Designing a nanobody against sporulation protein YabP

Target, YabP from Eubacteriales: MSQETNNIRHRIILDERERLSVTGVTDVIAFDEETITADTDMGVITIRGENLHISKLNLEDGILQTDGNIDGIEYSDGNMASKGGFLLGRIFK

Starting nanobody, numbered sequentially along the chain: QVQLQESGGGLVQPGGSLRLSCAASGTTISLNNMGWYRQAPGKERELVASINSKGITLYAESVEGRFTISRDNVKNTLYLQMNSLKPEDTAMYYCRDNDRGSWGQGTQVTVSS

This is the structural model for those sequences.
């Protein structure tokens, strides 16, 4: 967490399927030319593509910038209870 | 069982250099995403540098150009060369196997003001 309280929002901005900017990033777990996995305030994000590389990582501001050919962007459902508490009824079915 | 043991920390003057080492067992560091993290007093633990299985490196902007992550696959050891150290680099430094989620115990780096 930077010096800001809780006003940093997680956002993704994809330009031309060639540049992906992600805010709210707290860690980069894994990266290679085809897959980048990062922790964000809203969960684990997986970026899939070709010729991927990270051109910027500013953890003070929580910014990750990835260049390459972007094919997909996915979030992990690792713990729905912590992220979507109002949907607990579906988890317990 | 993954074990990671950091060493090489110490007290150094501003502008100085240190080289941290992380000896690994129970994992093969050349096959994994490996990272150096640090935690300064009153702050959250943060990524400093990482290296993937293909040897591609990633640095936080705050240390880029001053720190170099590397590894010796024969010794199964991860390194962090820290040059041009500043007082704000003072922190406990941890080695992490990011694929396994395993942490070392840490080594203290103190840059005198």
């Amino acid at each position: 967490m930077s010096q800001e309280t809780n006003n940093i929002r997680h956002r993704i901005i994809l330009d031309e399927r060639e540049r992906l900017s992600v805010t709210g990033v707290t860690d980069v777990i894994a990266f290679d030319e085809e897959t980048i996995t990062a922790d964000t305030d809203m969960g684990v994000i997986t970026i899939r593509g070709e010729n991927l590389h990270i051109s910027k990582l500013n953890l003070e501001d929580g910014i990750l910038q990835t260049d390459g050919n972007i094919d997909g962007i996915e979030y992990s459902d690792g713990n729905m209870a912590s992220k979507g508490g109002f949907l607990l009824g579906r988890i317990f079915k | 069982q993954v074990q990671l043991q950091e060493s090489g920390g110490g007290l150094v003057q501003p502008g100085g250099s240190l080289r941290l080492s992380c000896a690994a067992s129970g994992t093969t560091i050349s096959l994994n995403n490996m990272g150096w993290y640090r935690q300064a007093p009153g702050k959250e633990r943060e990524l400093v540098a990482s290296i993937n299985s293909k040897g591609i490196t990633l640095y936080a902007e705050s240390v880029e150009g001053r720190f170099t992550i590397s590894r010796d696959n024969v010794k199964n050891t991860l390194y962090l060369q820290m040059n041009s150290l500043k007082p704000e680099d003072t922190a406990m430094y941890y080695c992490r196997d990011n694929d396994r989620g395993s942490w070392g115990q840490g080594t203290q780096v103190t840059v005198s003001s």

All structures and outcomes here are computed predictions, and real binding may differ.

1. The first design makes the swap S50W in CDR2, where the binder's Ser50 only grazes target Phe31. Computed binding goes down sharply, and the starting sequence remains the best design so far. The complex has no reliable pose, probably because the large indole ring cannot fit where a small serine sat.

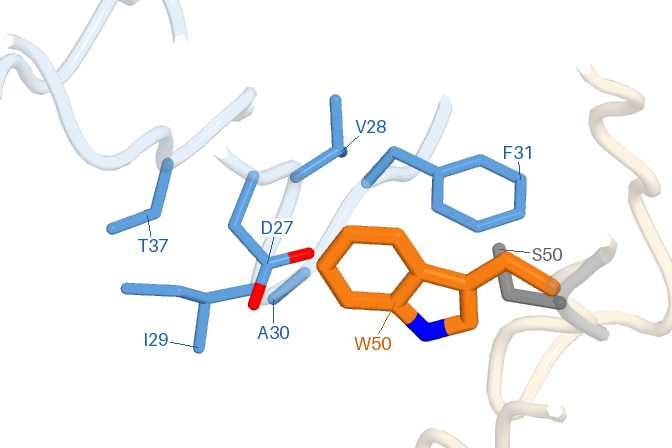
S50W overlaid on the earlier pose near target residues Asp27 to Phe31, with the old side chain gray, the new one orange and the target's residues blue. These views use one predicted model apiece and draw its polar contacts as dashes; only those that persist from model to model count as bonds in the text.

2. L58Y replaces a CDR2 leucine that rests against the target's Val28, Phe31, Ile54 and Leu57. The result is a large predicted loss, and Leu58 stays. No dependable pose emerges, which suggests that this hydrophobic patch cannot accommodate a longer, rigid ring with a polar tip.

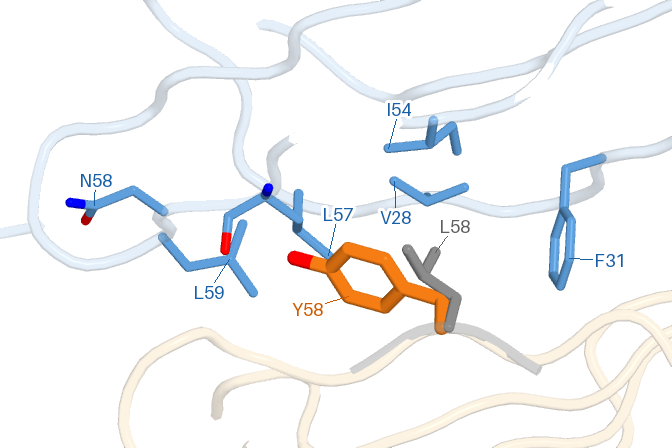
L58Y overlaid on the earlier pose beside target Val28, Phe31, Ile54 and Leu57.

3. Next door, Y59R changes a binder tyrosine that just brushes target Leu57. This design ranks far lower and is dropped. Its placement on the target is uncertain, and so faint an original contact does not explain the loss.

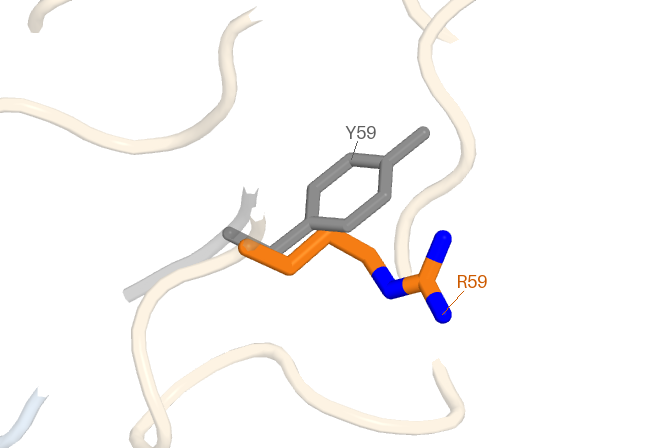
Y59R, with no target residue near enough to be drawn.

4. I51M/T57M changes the CDR2 residues Ile51 and Thr57, each in marginal contact with target Phe31. The pair is predicted to be strongly deleterious and is discarded. There is no trustworthy pose. Losing β-branched side chains may unsettle the strands around CDR2, though neither swap can be blamed individually.

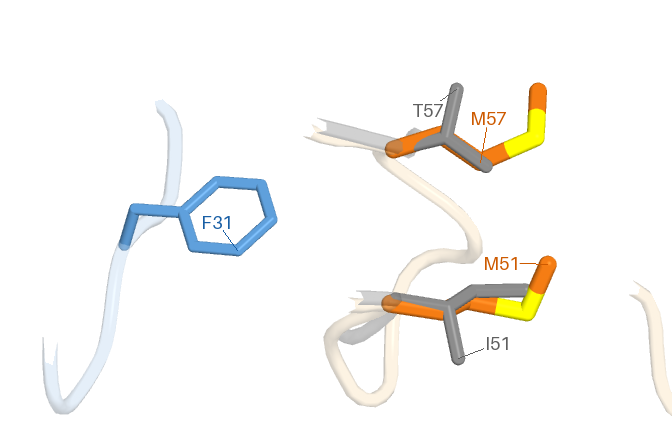
I51M/T57M overlaid on the earlier pose near target Phe31.

5. N52Y replaces the binder's Asn52, which lies against target Phe31 and hydrogen-bonds to its backbone. Computed binding falls steeply, so Asn52 stays. The pose is unresolved, but a bulky tyrosine probably cannot reproduce the short amide's reach to the backbone.

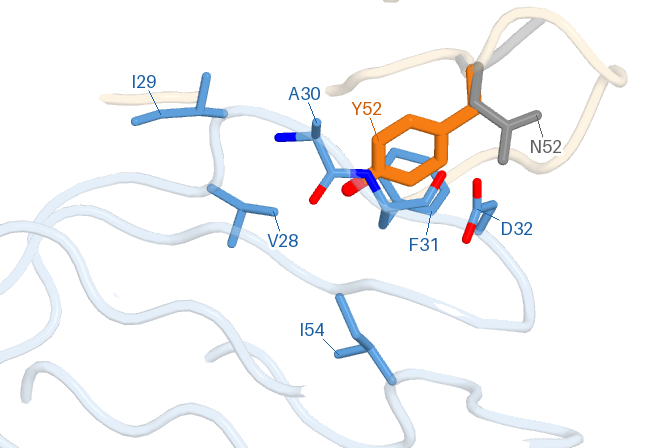
N52Y overlaid on the earlier pose near target Ala30, Phe31 and Asp32.

6. L58K/R96H alters both Leu58, on the target's hydrophobic patch, and CDR3's Arg96, which forms a salt bridge with target Asp27. A large predicted loss follows, and neither swap is kept. The complex cannot be placed with confidence. Lysine would bring charge into a nonpolar site, while the shorter, mostly neutral histidine would weaken the ion pair, so either could be responsible.

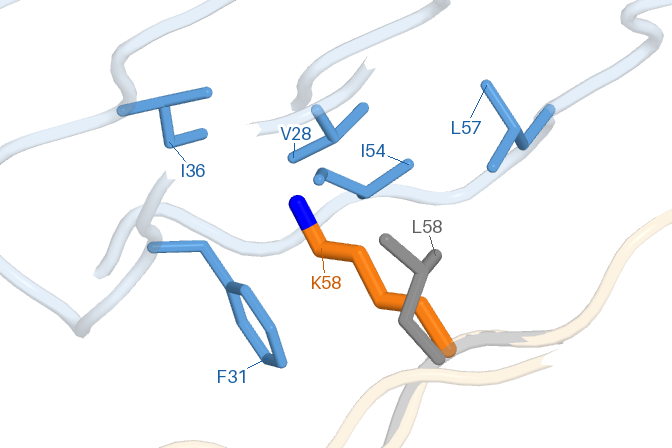
L58K overlaid on the earlier pose among target Val28, Phe31, Ile54 and Leu57.

7. L31E/I56L combines a swap at CDR1's Leu31, which has no stable target contact, with one at CDR2's Ile56, which leans on target Phe31. Computed binding goes up, making this the best design so far, and both swaps carry forward. The binder's Glu31 still makes no steady contact, and Leu56 only skims target Phe31 and Glu33. Framework Glu61 also stops packing against target Lys56 and Leu57. These contacts do not explain the gain, and neither swap can claim it alone.

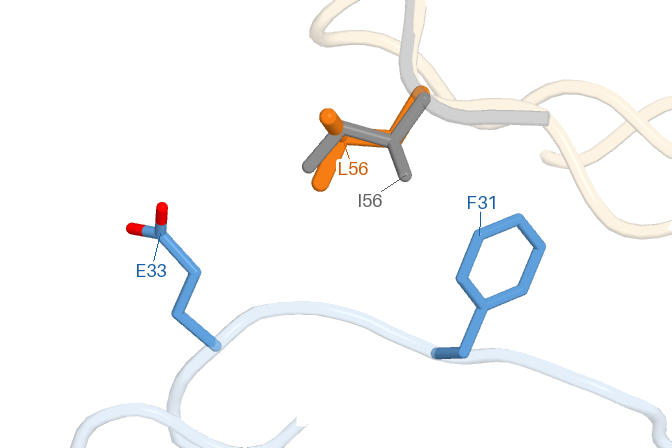
I56L beside target Phe31 and Glu33.

8. N33T changes CDR1's Asn33, which sits against target Ala30. The swap is predicted to be beneficial and joins L31E/I56L in the best design so far. Thr33 only lightly touches the target's Ile29, Ala30 and Phe31, but the binder's Ser50 now packs against Phe31. The more compact threonine may let this face settle closer to the target strand.

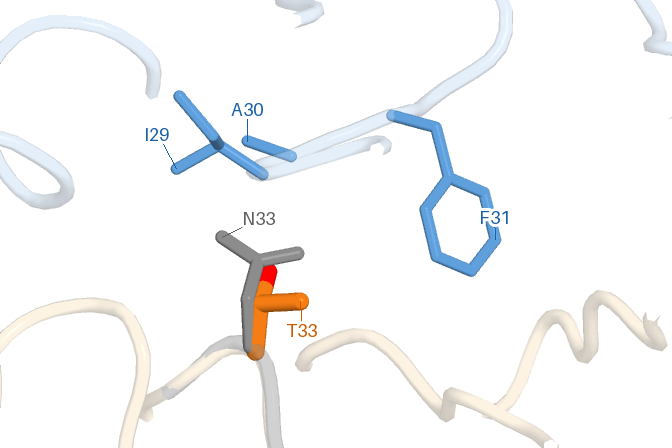
N33T near target Ile29, Ala30 and Phe31, with the previous binder overlaid on the new pose.

9. D99N/R100L removes the charges of CDR3's Asp99 and Arg100, neither of which holds a steady target contact. The design ranks about level with the best design so far and is not adopted. The new side chains also stay free of the target, so these charges probably contribute little.

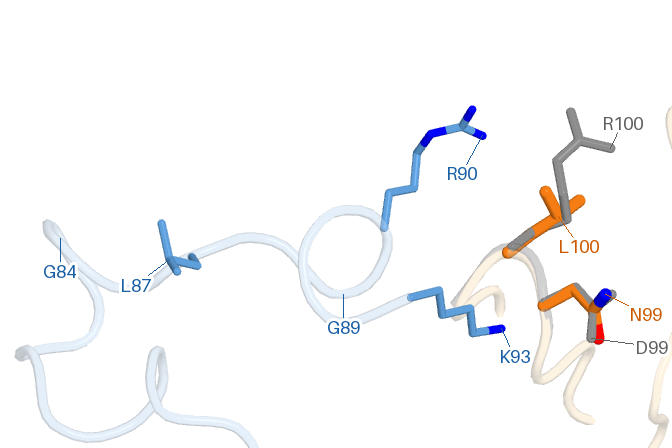
D99N/R100L with nearby target Leu87, Gly89, Arg90 and Lys93.

10. L58D puts an aspartate in place of the binder leucine that covers target Val28, Phe31, Ile54 and Leu57. Computed binding drops heavily, and the swap is rejected. No reliable pose is found. Burying a carboxylate among nonpolar side chains is costly, which fits the view that this site needs a hydrocarbon of about leucine's size.

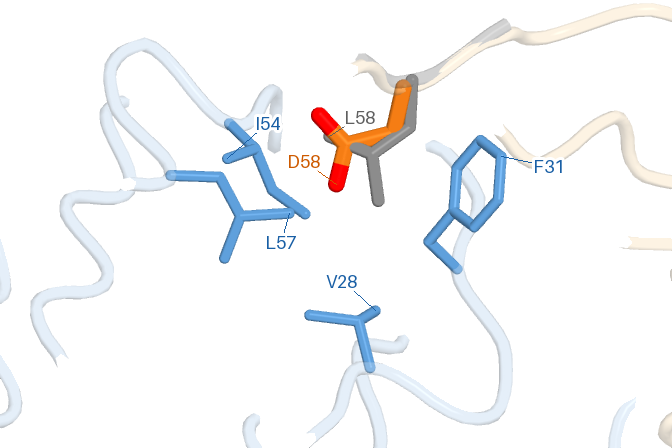
L58D overlaid on the earlier pose facing target Val28, Phe31, Ile54 and Leu57.

11. D99Y places an aromatic ring in CDR3, where Asp99 has no lasting target contact. The swap is predicted to be neutral, and Asp99 stays. Tyr99 does pack against Gly89 and Phe92 near the target's C terminus. That stretch may be too mobile to offer much grip, and an added contact need not improve a design.

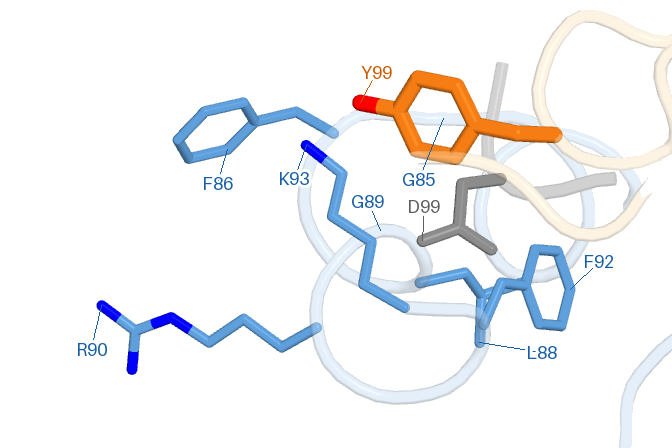
D99Y near target Gly89, Arg90 and Phe92.

12. R100E reverses the charge of the binder's Arg100, which makes no steady contact with the target. Computed binding barely moves, and the best design so far stands. Glu100 is equally unengaged, suggesting that the sign of the charge matters little here.

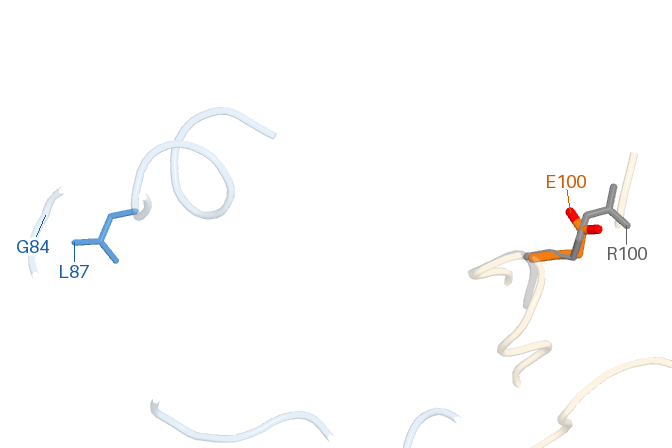
R100E with target Gly84 and Leu87.

13. N32V/R100H changes Asn32 in CDR1 and Arg100 in CDR3, both without persistent target contacts. There is no clear predicted gain or loss, and the pair is left behind. Neither Val32 nor His100 engages the target, which likely explains the tolerance.

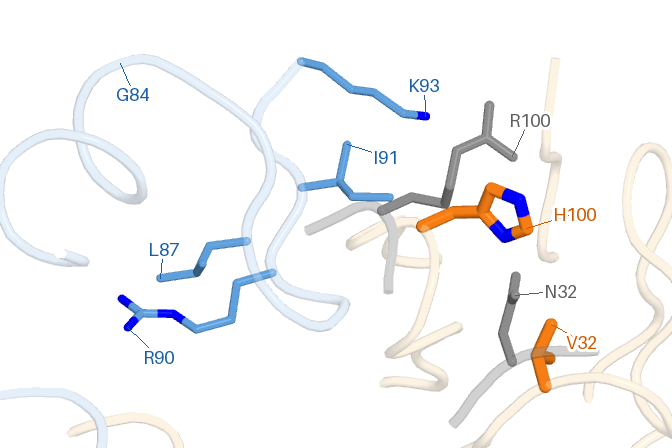
N32V/R100H with target Leu87, Arg90, Ile91 and Lys93.

14. N52Y/R100F replaces the binder's Asn52, hydrogen-bonded to the backbone of target Phe31, along with the unengaged Arg100. The design ranks far lower and is set aside. Tyr52 packs against target Phe31 and Asp32, but the hydrogen bond is gone. Phe100 grazes target Gly89 and Arg90, and the binder's Glu61 regains its packing on target Lys56 and Leu57. N52Y is the likelier cause, since it gave a large predicted loss alone in design 5, while other swaps at position 100 were tolerated. Extra packing apparently cannot replace the fit of the asparagine.

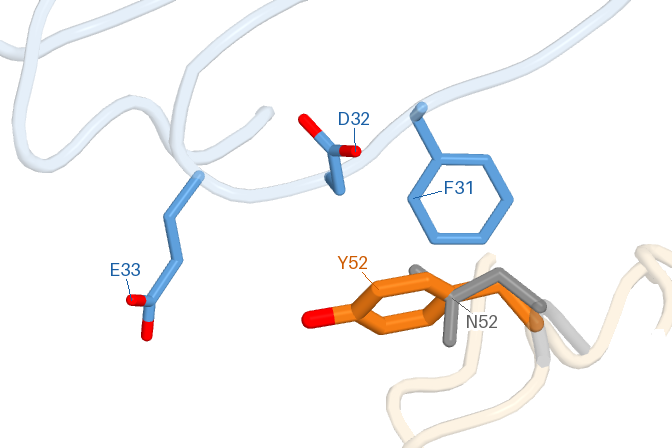
N52Y beside target Phe31, Asp32 and Glu33.

15. S53K adds a positive charge in CDR2, where Ser53 has no stable target contact. Computed binding is essentially unchanged, so Ser53 remains. Lys53 finds no steady partner either and probably stays in solvent.

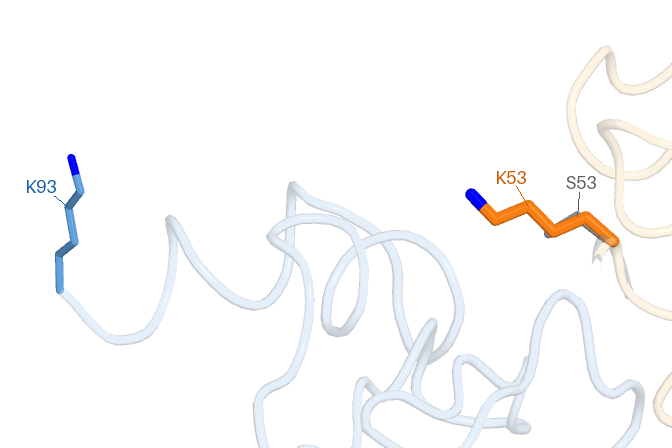
S53K with target Lys93.

16. L58I exchanges the binder's leucine, on target Val28, Phe31, Ile54 and Leu57, for its isomer. The predicted effect is neutral, and Leu58 is retained. Ile58 keeps Val28, Phe31 and Ile54 but loses Leu57, while the binder's Thr33 now packs against Phe31. Unlike tyrosine, lysine or aspartate, isoleucine preserves both size and nonpolar character, which is probably why it is tolerated.

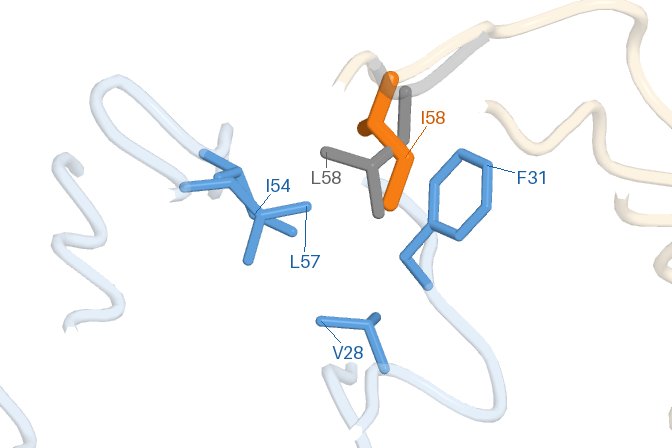
L58I against target Val28, Phe31, Ile54 and Leu57.

17. E31Y replaces the CDR1 glutamate introduced in design 7, which has no steady target contact. The design ranks about the same, and Glu31 stays. Tyr31 also fails to engage the target, so the earlier predicted gain is unlikely to depend specifically on a negative charge here.

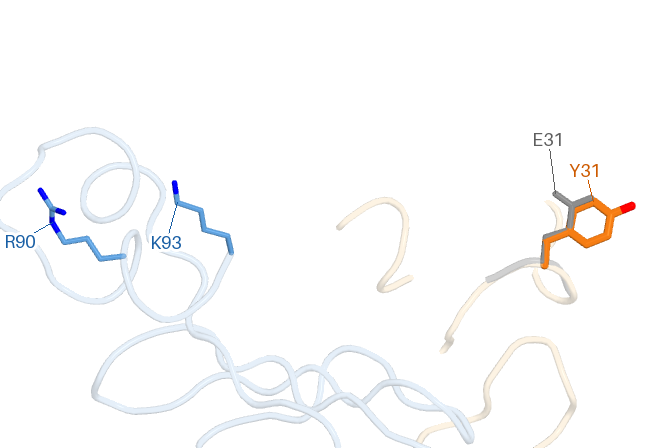
E31Y with target Arg90 and Lys93.

The best design overall is design 8, which carries L31E/N33T/I56L. It ranks far higher than the starting nanobody and has a confidently predicted interface.

Its sequence is: QVQLQESGGGLVQPGGSLRLSCAASGTTISENTMGWYRQAPGKERELVASINSKGLTLYAESVEGRFTISRDNVKNTLYLQMNSLKPEDTAMYYCRDNDRGSWGQGTQVTVSS

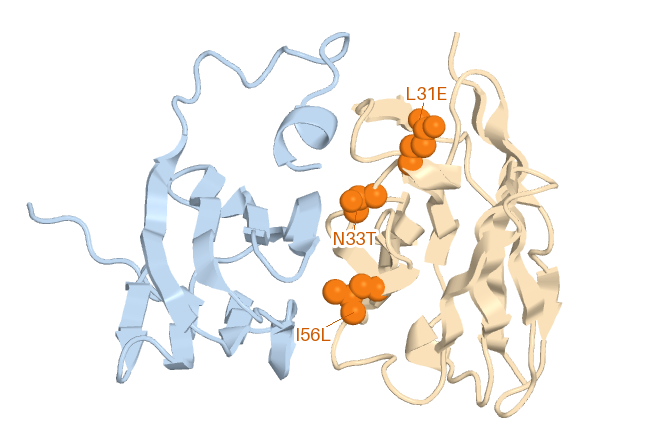
The final complex, with the target pale blue, the binder pale orange and the side chains changed by L31E/N33T/I56L as orange spheres.

The predictions favor a binder that grips the target strand from Asp27 to Phe31 and the neighboring stretch from Ile54 to Asn58. At the center, the target's Val28, Phe31, Ile54 and Leu57 call for a medium aliphatic side chain, leucine or isoleucine, at binder position 58, with framework Leu47 also covering Val28. Near target Phe31, the predictions prefer compact binder residues: Thr33, Ser50, and Asn52 with its hydrogen bond to the backbone.

Polar contacts surround this core. The binder's Arg96 and Tyr37 hold target Asp27 through a salt bridge and a hydrogen bond, and its Asn98 bonds to the backbone of target Ile29. Binder Glu61 hydrogen-bonds to target Asn58 and, backbone to backbone, to target Leu57. None of these binder residues was swapped alone, so their importance is inferred from the modelled structure.

The predictions argue against large aromatics at binder positions 50 and 52, and against tyrosine or charge at 58. They also disfavor Y59R and I51M/T57M, although the original residues hardly touch the target. Binder positions 31, 32, 53, 99 and 100 accept varied side chains, but reaching from them toward the target's C-terminal tail brings no predicted gain.